The binder covers a mixed surface on its target, the Activator of Hsp90 ATPase homologue 1/2-like C-terminal domain-containing protein. Strands contribute aromatic and charged side chains, while neighbouring loops and helices add methionines, alanines and glutamates.

The target sequence is: MSVTSLDKDLDNLTLTLVADFAAPVERVWQLWSDPRQLERWWGPPAYPATVEEHDLTPGGDVTYFMTGPEGEKFRGWWRVATVDAPRSLEFTDGFADEDGVPNAAMPTTANRVTLTERDGGTRMEMRAVFDTREQMEQLMTMGMAEGLREAAGQMDALLAA

The starting design, an 87-residue minibinder, is: GKFNAKDYTLEELQKKLLKEFLKNSNGKKLTLKDVAKIISENVVGLDDDDILAEVYRFFKSFAARFGQAEKDKLTKDEFIALAKANQ

Folding the sequences together gives this model.
């Protein structure tokens, strides 16, 4: 497993995953910057993702949905804050209703991804920041930490191909 | 203490149910079955199947995103029936 740490910090309201990949930074960046690659790992195996909009520029939108085993679609969105290809990306991640409208009842997270070169491979740090302790606790109770670890594991499979 | 769903918009109800969910979780991950039970025990006036279907979808969206949906096989109709059990 390429994941080397997954740290929950309830004082600073962060969840931080670190993964080490043998692949070079530019290759790992493609898993984020190519929507056809992003959709292969962003959703869990039972709920595969489809990426519809993918504007990886400041102020841009990424829109996607997960498809359940019975065909039901569960929509989400990113609002991109910063991009410094191939090294960093910041975005807000949120939930949407079935029409793709952001769902105000759902929490959002601010996310920062950094890729750094390490010994011919790549260290990826994904850091999620939460607005309140209550929202962080809700998302942890719903399995967010487990979901993040699983997503990183799916990146391993893509990088090995 | 119970609360009356008719006092809330759908968005307000969803937010309140998230709070009840956390309050009742005791640090454990909960399933859709657990959510239905929380509703049946804590909420009155929630007898509209369309609203309950929206609550089902709301909570299922967390499970679908985070990979926990395999452990939660409750259908929409089963959820609605369980949520209504003490109405």
């Amino acid at each position: 497993m390429s994941v080397t740490s997954l740290d929950k910090d309830l004082d600073n309201l962060t969840l931080t995953l670190v993964a080490d990949f043998a692949a070079p930074v530019e290759r790992v960046w493609q898993l984020w910057s190519d929507p056809r690659q992003l959709e292969r790992w962003w959703g869990p195996p039972a709920y595969p993702a489809t990426v519809e909009e993918h504007d990886l520029t400041p102020g841009g939108d990424v829109t996607y949905f997960m498809t359940g085993p019975e065909g039901e679609k569960f929509r989400g969105w990113w609002r991109v804050a910063t991009v410094d290809a191939p090294r960093s990306l910041e975005f807000t991640d949120g939930f949407a209703d079935e029409d793709g409208v952001p769902n105000a009842a759902m929490p959002t997270t601010a996310n920062r991804v950094t890729l750094t070169e390490r010994d011919g491979g790549t260290r990826m740090e994904m850091r999620a920041v939460f607005d309140t302790r209550e929202q962080m606790e809700q998302l942890m109770t719903m399995g967010m930490a487990e979901g993040l670890r699983e997503a990183a594991g799916q990146m391993d499979a893509l990088l090995a191909a | 203490g119970k609360f009356n769903a008719k006092d809330y918009t759908l968005e307000e109800l969803q937010k309140k149910l998230l709070k009840e969910f956390l309050k009742n979780s005791n640090g454990k991950k909960l399933t859709l079955k657990d959510v239905a039970k929380i509703i049946s025990e804590n909420v009155v006036g929630l007898d509209d199947d369309d609203i309950l279907a929206e609550v089902y979808r709301f909570f299922k969206s967390f499970a679908a995103r985070f990979g926990q949906a395999e452990k939660d096989k409750l259908t929409k109709d089963e959820f609605i029936a369980l949520a209504k059990a003490n109405q």

All structures and binding changes here are computed predictions, not experimental observations. Each step alters the template, meaning the best design so far, and is compared with it. Substitutions carry forward only when a variant becomes the new template.

When binder leucine 18 and leucine 30 both change to alanine, predicted affinity holds steady. The leucines only graze the target. Ala18 rests against target Gln138, while Ala30 meets target Met142 and forms a backbone hydrogen bond with Thr141. Losses elsewhere, including binder Phe21 against target Met142, may offset these gains.

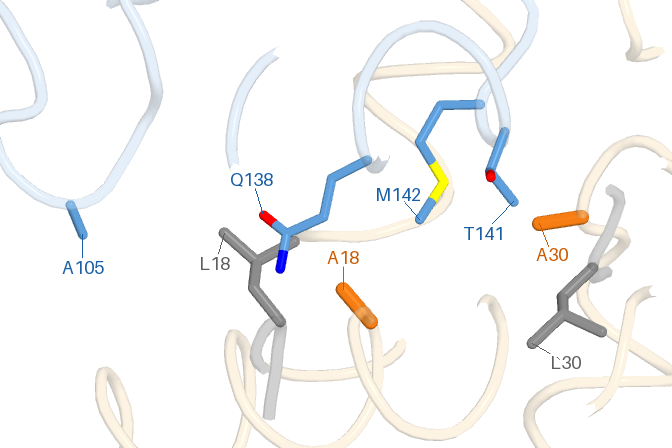
Leucines 18 and 30 to alanine, with old side chains gray, new ones orange, and target Ala105, Gln138, Thr141 and Met142 blue. Only one of the repeated predictions is pictured each time, with dashes for its possible hydrogen bonds; some don't hold up in repeat predictions, and the text doesn't count them.

Glutamate 11 to leucine in the binder is expected to leave affinity intact. Either side chain in this helix 1 position lies against target Ala104 and Ala105, so extra hydrophobicity apparently adds little.

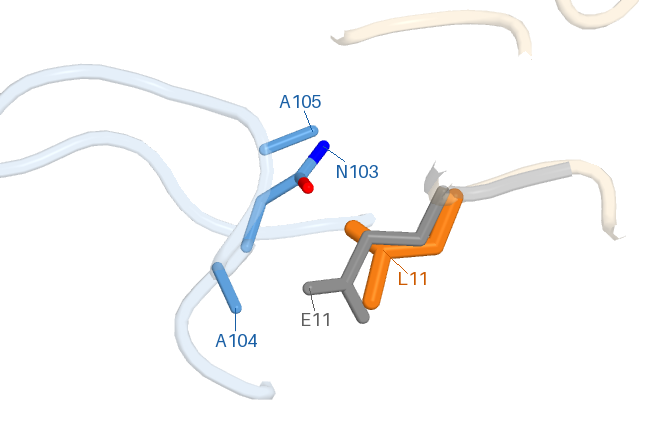
Glutamate 11 to leucine, beside target Asn103, Ala104 and Ala105.

Phenylalanine 62 to leucine seems to diminish modelled affinity. From helix 3, the ring contacts a hydrophobic patch of target Phe95, Met106, Leu139 and Met142. Leucine no longer reaches Leu139 and probably fills the patch less completely.

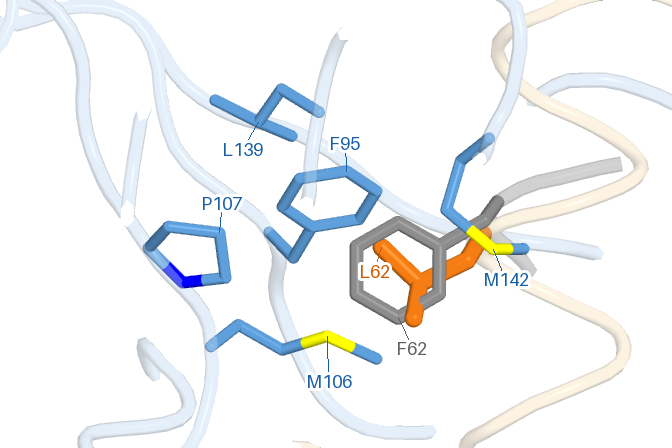
Phenylalanine 62 to leucine, among target Phe95, Met106, Leu139 and Met142.

Under arginine 65 to tyrosine with alanine 69 to histidine, predicted affinity goes down. Binder Arg65, in helix 3, forms a salt bridge with target Asp93 and hydrogen bonds with Tyr64 and the Gly94 backbone. Tyrosine trades these for new packing and a bond to the target's Arg75 backbone, while His69 bonds from a binder loop to the backbone of target Met142. The lost polar network is a plausible cause, though this step does not separate the substitutions.

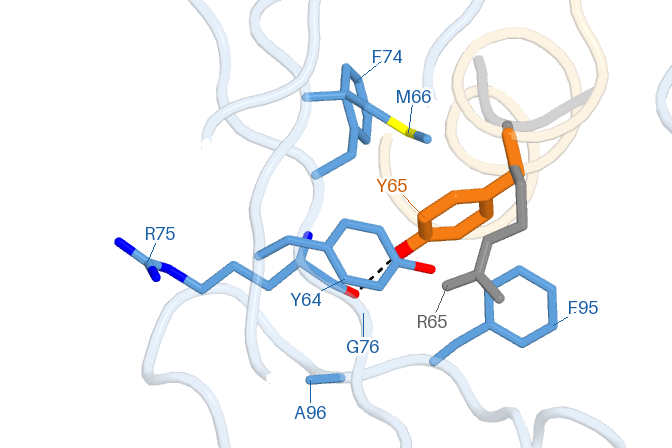
Arginine 65 to tyrosine, near target Tyr64, Met66, Phe74, Arg75 and Phe95.

Glutamine 14 to leucine in the binder is expected to preserve affinity. Both residues touch target Ala105 from helix 1, and that small side chain presumably offers leucine little more to bury.

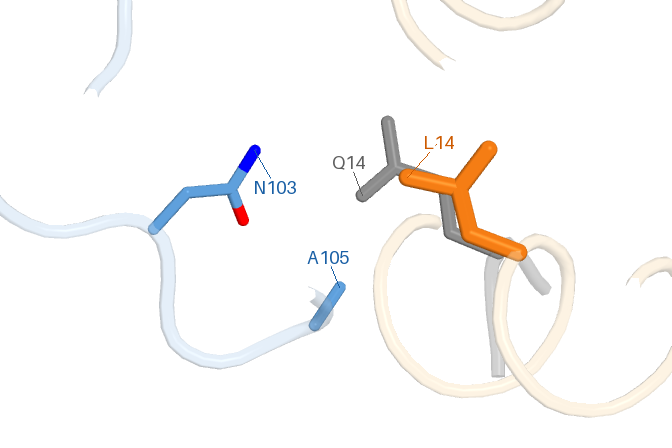
Glutamine 14 to leucine, beside target Asn103 and Ala105.

Alanine 64 to lysine seems to diminish predicted affinity sharply. The alanine methyl group on helix 3 tucks against target Tyr47 and Phe74. The variant cannot be placed reliably on the target, so its contacts are unknown, but a long, charged side chain probably fits poorly against these rings.

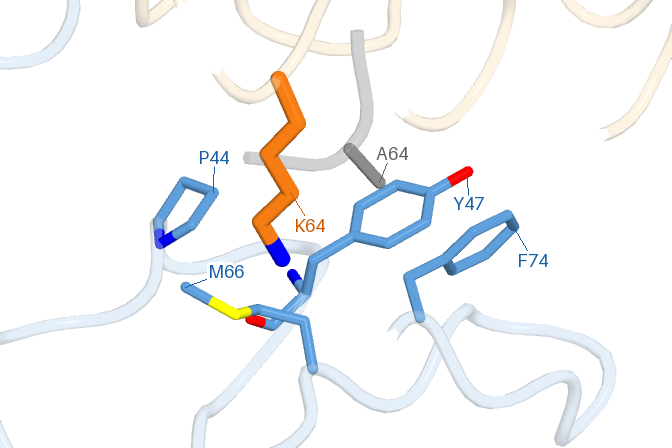
Alanine 64 to lysine, laid onto the template's pose near target Pro44, Tyr47, Met66 and Phe74.

With arginine 65 to glutamine, computed affinity falls. Glutamine keeps the hydrogen bond to target Tyr64 and adds one to the Arg75 backbone, but loses Asp93 and Gly94. This substitution stands alone, which suggests that arginine's charge and reach matter.

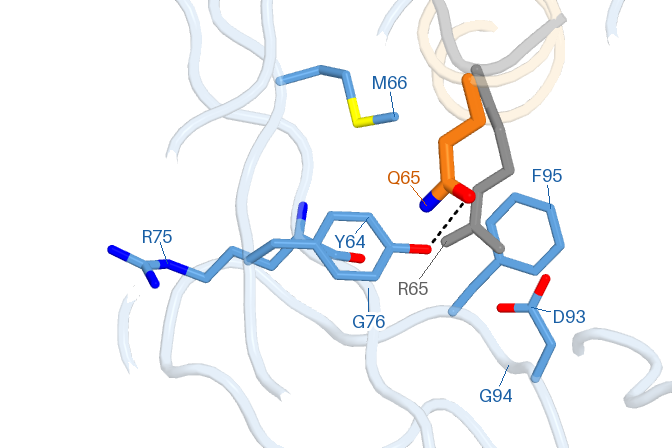
Arginine 65 to glutamine, near target Tyr64, Arg75, Asp93 and Gly94.

Lysine 29 to glutamate in the binder is expected to leave affinity about the same. A salt bridge from this loop to target Glu146 gives way to neighbouring negative charges. Water may screen the pair, a reminder that a salt bridge need not contribute much.

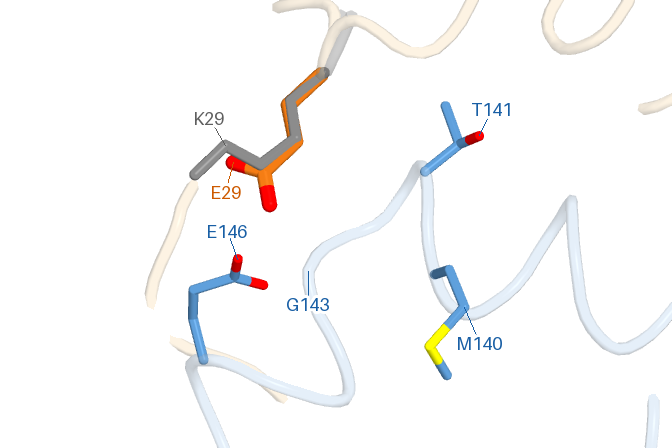
Lysine 29 to glutamate, near target Thr141, Gly143 and Glu146.

Arginine 57 to methionine with alanine 64 to lysine seems to reduce modelled affinity greatly. In the template, Arg57 on helix 3 pairs with target Glu72 and bonds to the Lys73 backbone. The variant has no trustworthy bound arrangement. Since Lys64 alone has a similar effect, the step says little about methionine.

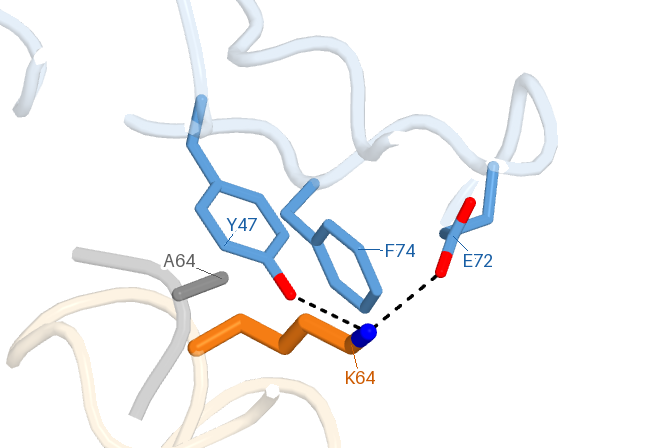
Alanine 64 to lysine, with target Tyr47, Glu72 and Phe74.

Under lysine 29 to histidine with phenylalanine 66 to valine, predicted affinity drops steeply. Histidine exchanges the salt bridge for packing around target Glu146. Binder Phe66, on helix 3, lies against target Leu139, Met142, Gly143 and Met144; valine loses Leu139, and binder Phe59 also leaves target Met142. Reduced hydrophobic packing is a likely explanation, although histidine may share responsibility.

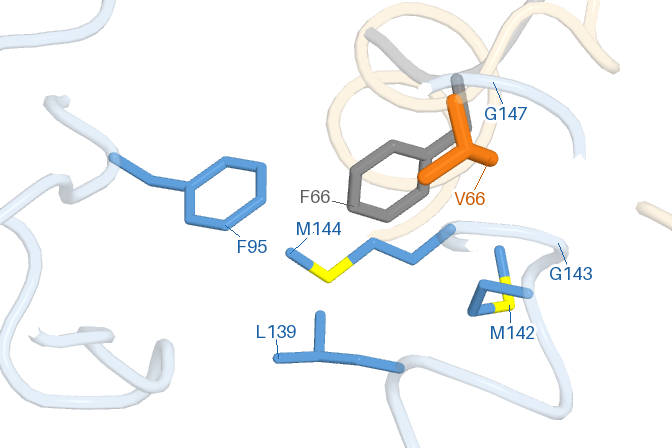
Phenylalanine 66 to valine, among target Leu139, Met142, Gly143 and Met144.

Phenylalanine 21 to valine in the binder is expected to raise affinity, and this variant becomes the template. The ring on helix 1 presses against target Thr141 and Met142, which valine scarcely reaches. Binder Leu30 now settles on Thr141 with a backbone hydrogen bond, and binder Lys60 bonds to target Tyr47. Less bulk may let the binder seat better, though both bonds also appear in variants with no predicted gain.

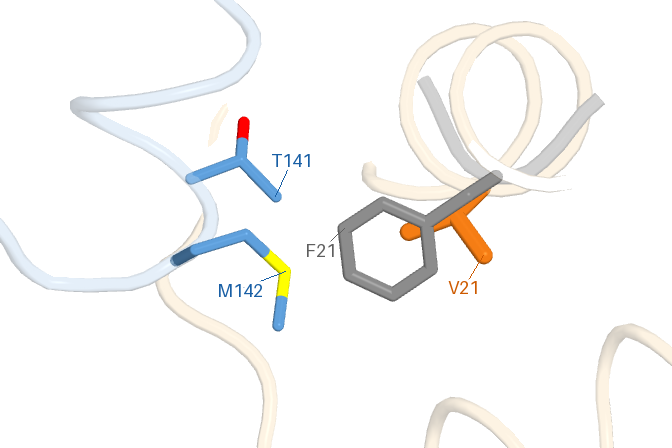
Phenylalanine 21 to valine, beside target Thr141 and Met142.

Alanine 64 to phenylalanine seems to diminish computed affinity severely. The ring still touches target Tyr47 and Phe74 and extends to Gly68 and Glu72. However, binder Lys60 loses target Tyr47, and binder Arg65 stops packing against target Tyr64. Together with the lysine result, this points to a size limit.

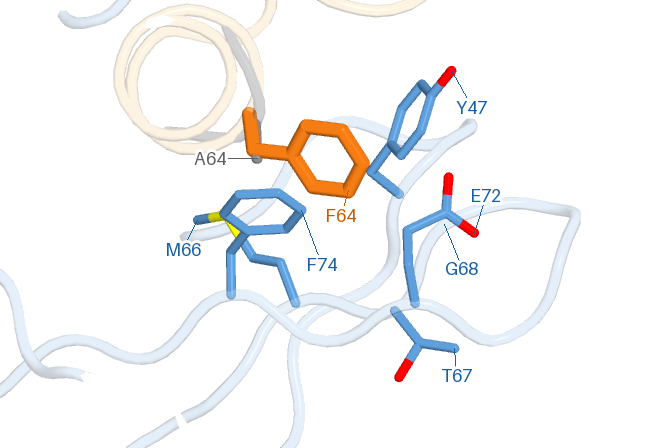
Alanine 64 to phenylalanine, among target Tyr47, Gly68, Glu72 and Phe74.

With phenylalanine 58 to tryptophan and serine 61 to phenylalanine, both in helix 3, predicted affinity goes down. Phe58 rests on target Ala105 and Met106, whereas tryptophan merely brushes Met106. Phe61 keeps serine's contacts with target Phe74 and Phe95 and adds Met66 and Arg75. Either enlargement could disturb the fit.

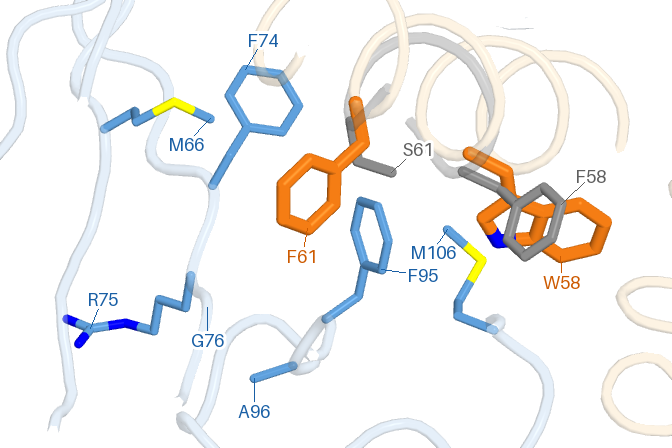
Serine 61 to phenylalanine and phenylalanine 58 to tryptophan, near target Met66, Phe74, Phe95 and Met106.

Lysine 29 to glutamate with arginine 57 to lysine is expected to leave affinity intact. Residue 29 keeps target Gly143 but leaves Glu146. Residue 57 gives up target Lys73 and Phe74 for a salt bridge with Glu98, perhaps an even exchange.

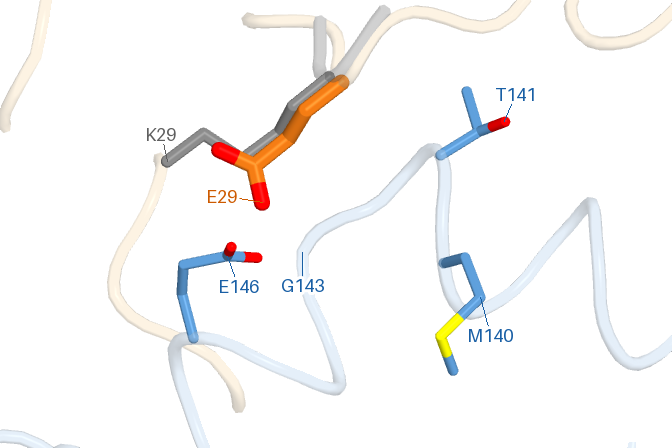
Lysine 29 to glutamate, with target Met140, Thr141, Gly143 and Glu146.

Arginine 65 to asparagine with phenylalanine 66 to glutamine seems to weaken predicted binding greatly. Asparagine retains only target Phe95, losing the polar network, while glutamine keeps target Gly143 and Met144 but loses Leu139 and Met142. Both losses plausibly contribute, in unknown proportion.

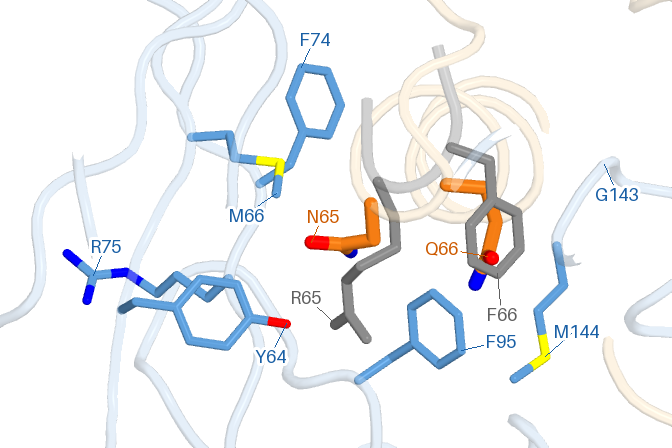
Arginine 65 to asparagine and phenylalanine 66 to glutamine, near target Tyr64, Phe95, Gly143 and Met144.

Under leucine 22 to threonine, predicted affinity goes up, and Thr22 joins Val21 in the template. This helix 1 position keeps target Glu137 and Gln138 but releases Glu134. Binder Leu18 now packs against target Gln138 and Met142, and binder Leu30 also reaches Met142. A smaller, polar residue may suit this polar stretch and let its neighbours approach.

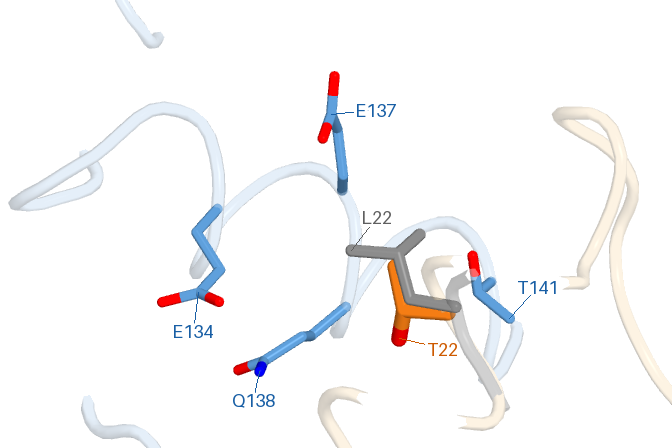
Leucine 22 to threonine, beside target Glu134, Glu137, Gln138 and Thr141.

Phenylalanine 58 to isoleucine in the binder is expected to lower affinity. Isoleucine keeps target Met106 but loses Ala105, and binder Leu18 loses its new packing. Salt bridges from binder Arg57 to target Glu72 and Glu98 apparently do not compensate. The flat ring may support the surrounding interface better than a branched chain.

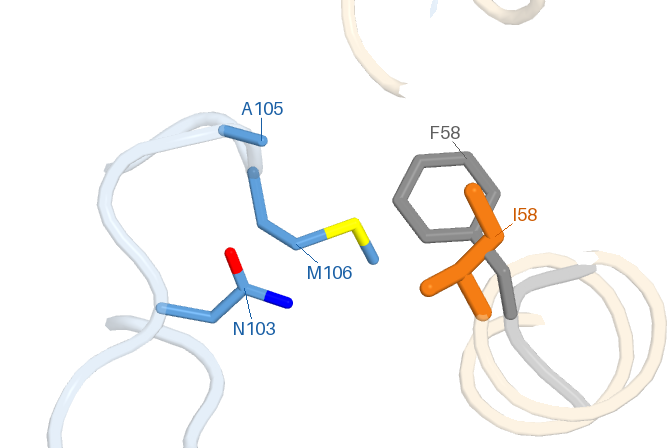
Phenylalanine 58 to isoleucine, beside target Asn103, Ala105 and Met106.

Lysine 29 to arginine with lysine 60 to glutamate seems to enhance modelled affinity, and both enter the template. Arg29 touches target Gly143 and Glu146, as lysine does. Glu60, on helix 3, keeps the hydrogen bond to target Tyr47 and the packing with Tyr47 and Phe74, despite sitting near the negative Glu72. The contacts do not explain the gain, and neither substitution can be credited alone.

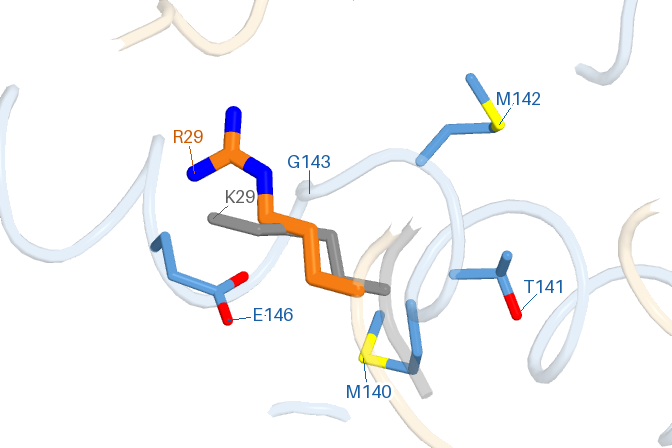
Lysine 29 to arginine, near target Thr141, Met142, Gly143 and Glu146.

This template, with Val21, Thr22, Arg29 and Glu60, is the best design of the series. It is predicted to bind far better than the starting design, and its interface is modelled with confidence.

Its sequence is: GKFNAKDYTLEELQKKLLKEVTKNSNGKRLTLKDVAKIISENVVGLDDDDILAEVYRFFESFAARFGQAEKDKLTKDEFIALAKANQ

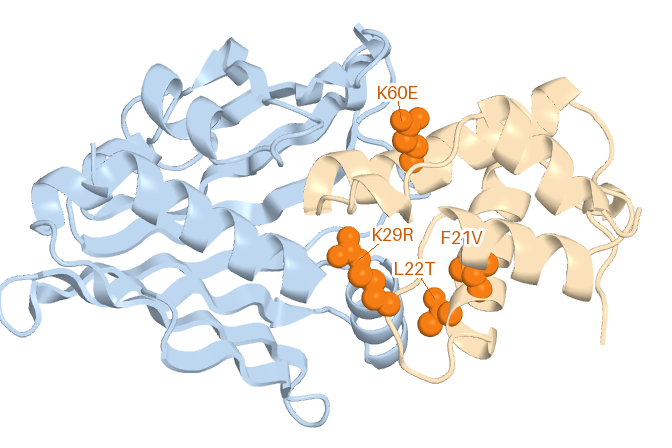
The final complex, with the target pale blue, the binder pale orange and side chains that differ from the start as orange spheres.

The predictions favor an interface carried by binder helix 3. They prefer phenylalanine at 58 against target Met106, and at 62 against target Phe95, Met106 and Met142. Phenylalanine at 66, facing target Leu139 and Met142, also looks important, though it changes only in paired substitutions. Position 65 calls for arginine, which reaches target Asp93, Tyr64 and Gly94, and position 64 for a small residue such as alanine against target Tyr47 and Phe74.

Around this core, the predictions favor compact side chains on the binder's helix 1, valine at 21 and threonine at 22, along with Arg29 and Glu60 as a pair. Binder positions 11 and 14 accept leucine without benefit. The changes to avoid are bulk at 64, enlarging 58 and 61 together, removing the arginine at 65, and trading the core phenylalanines for smaller side chains.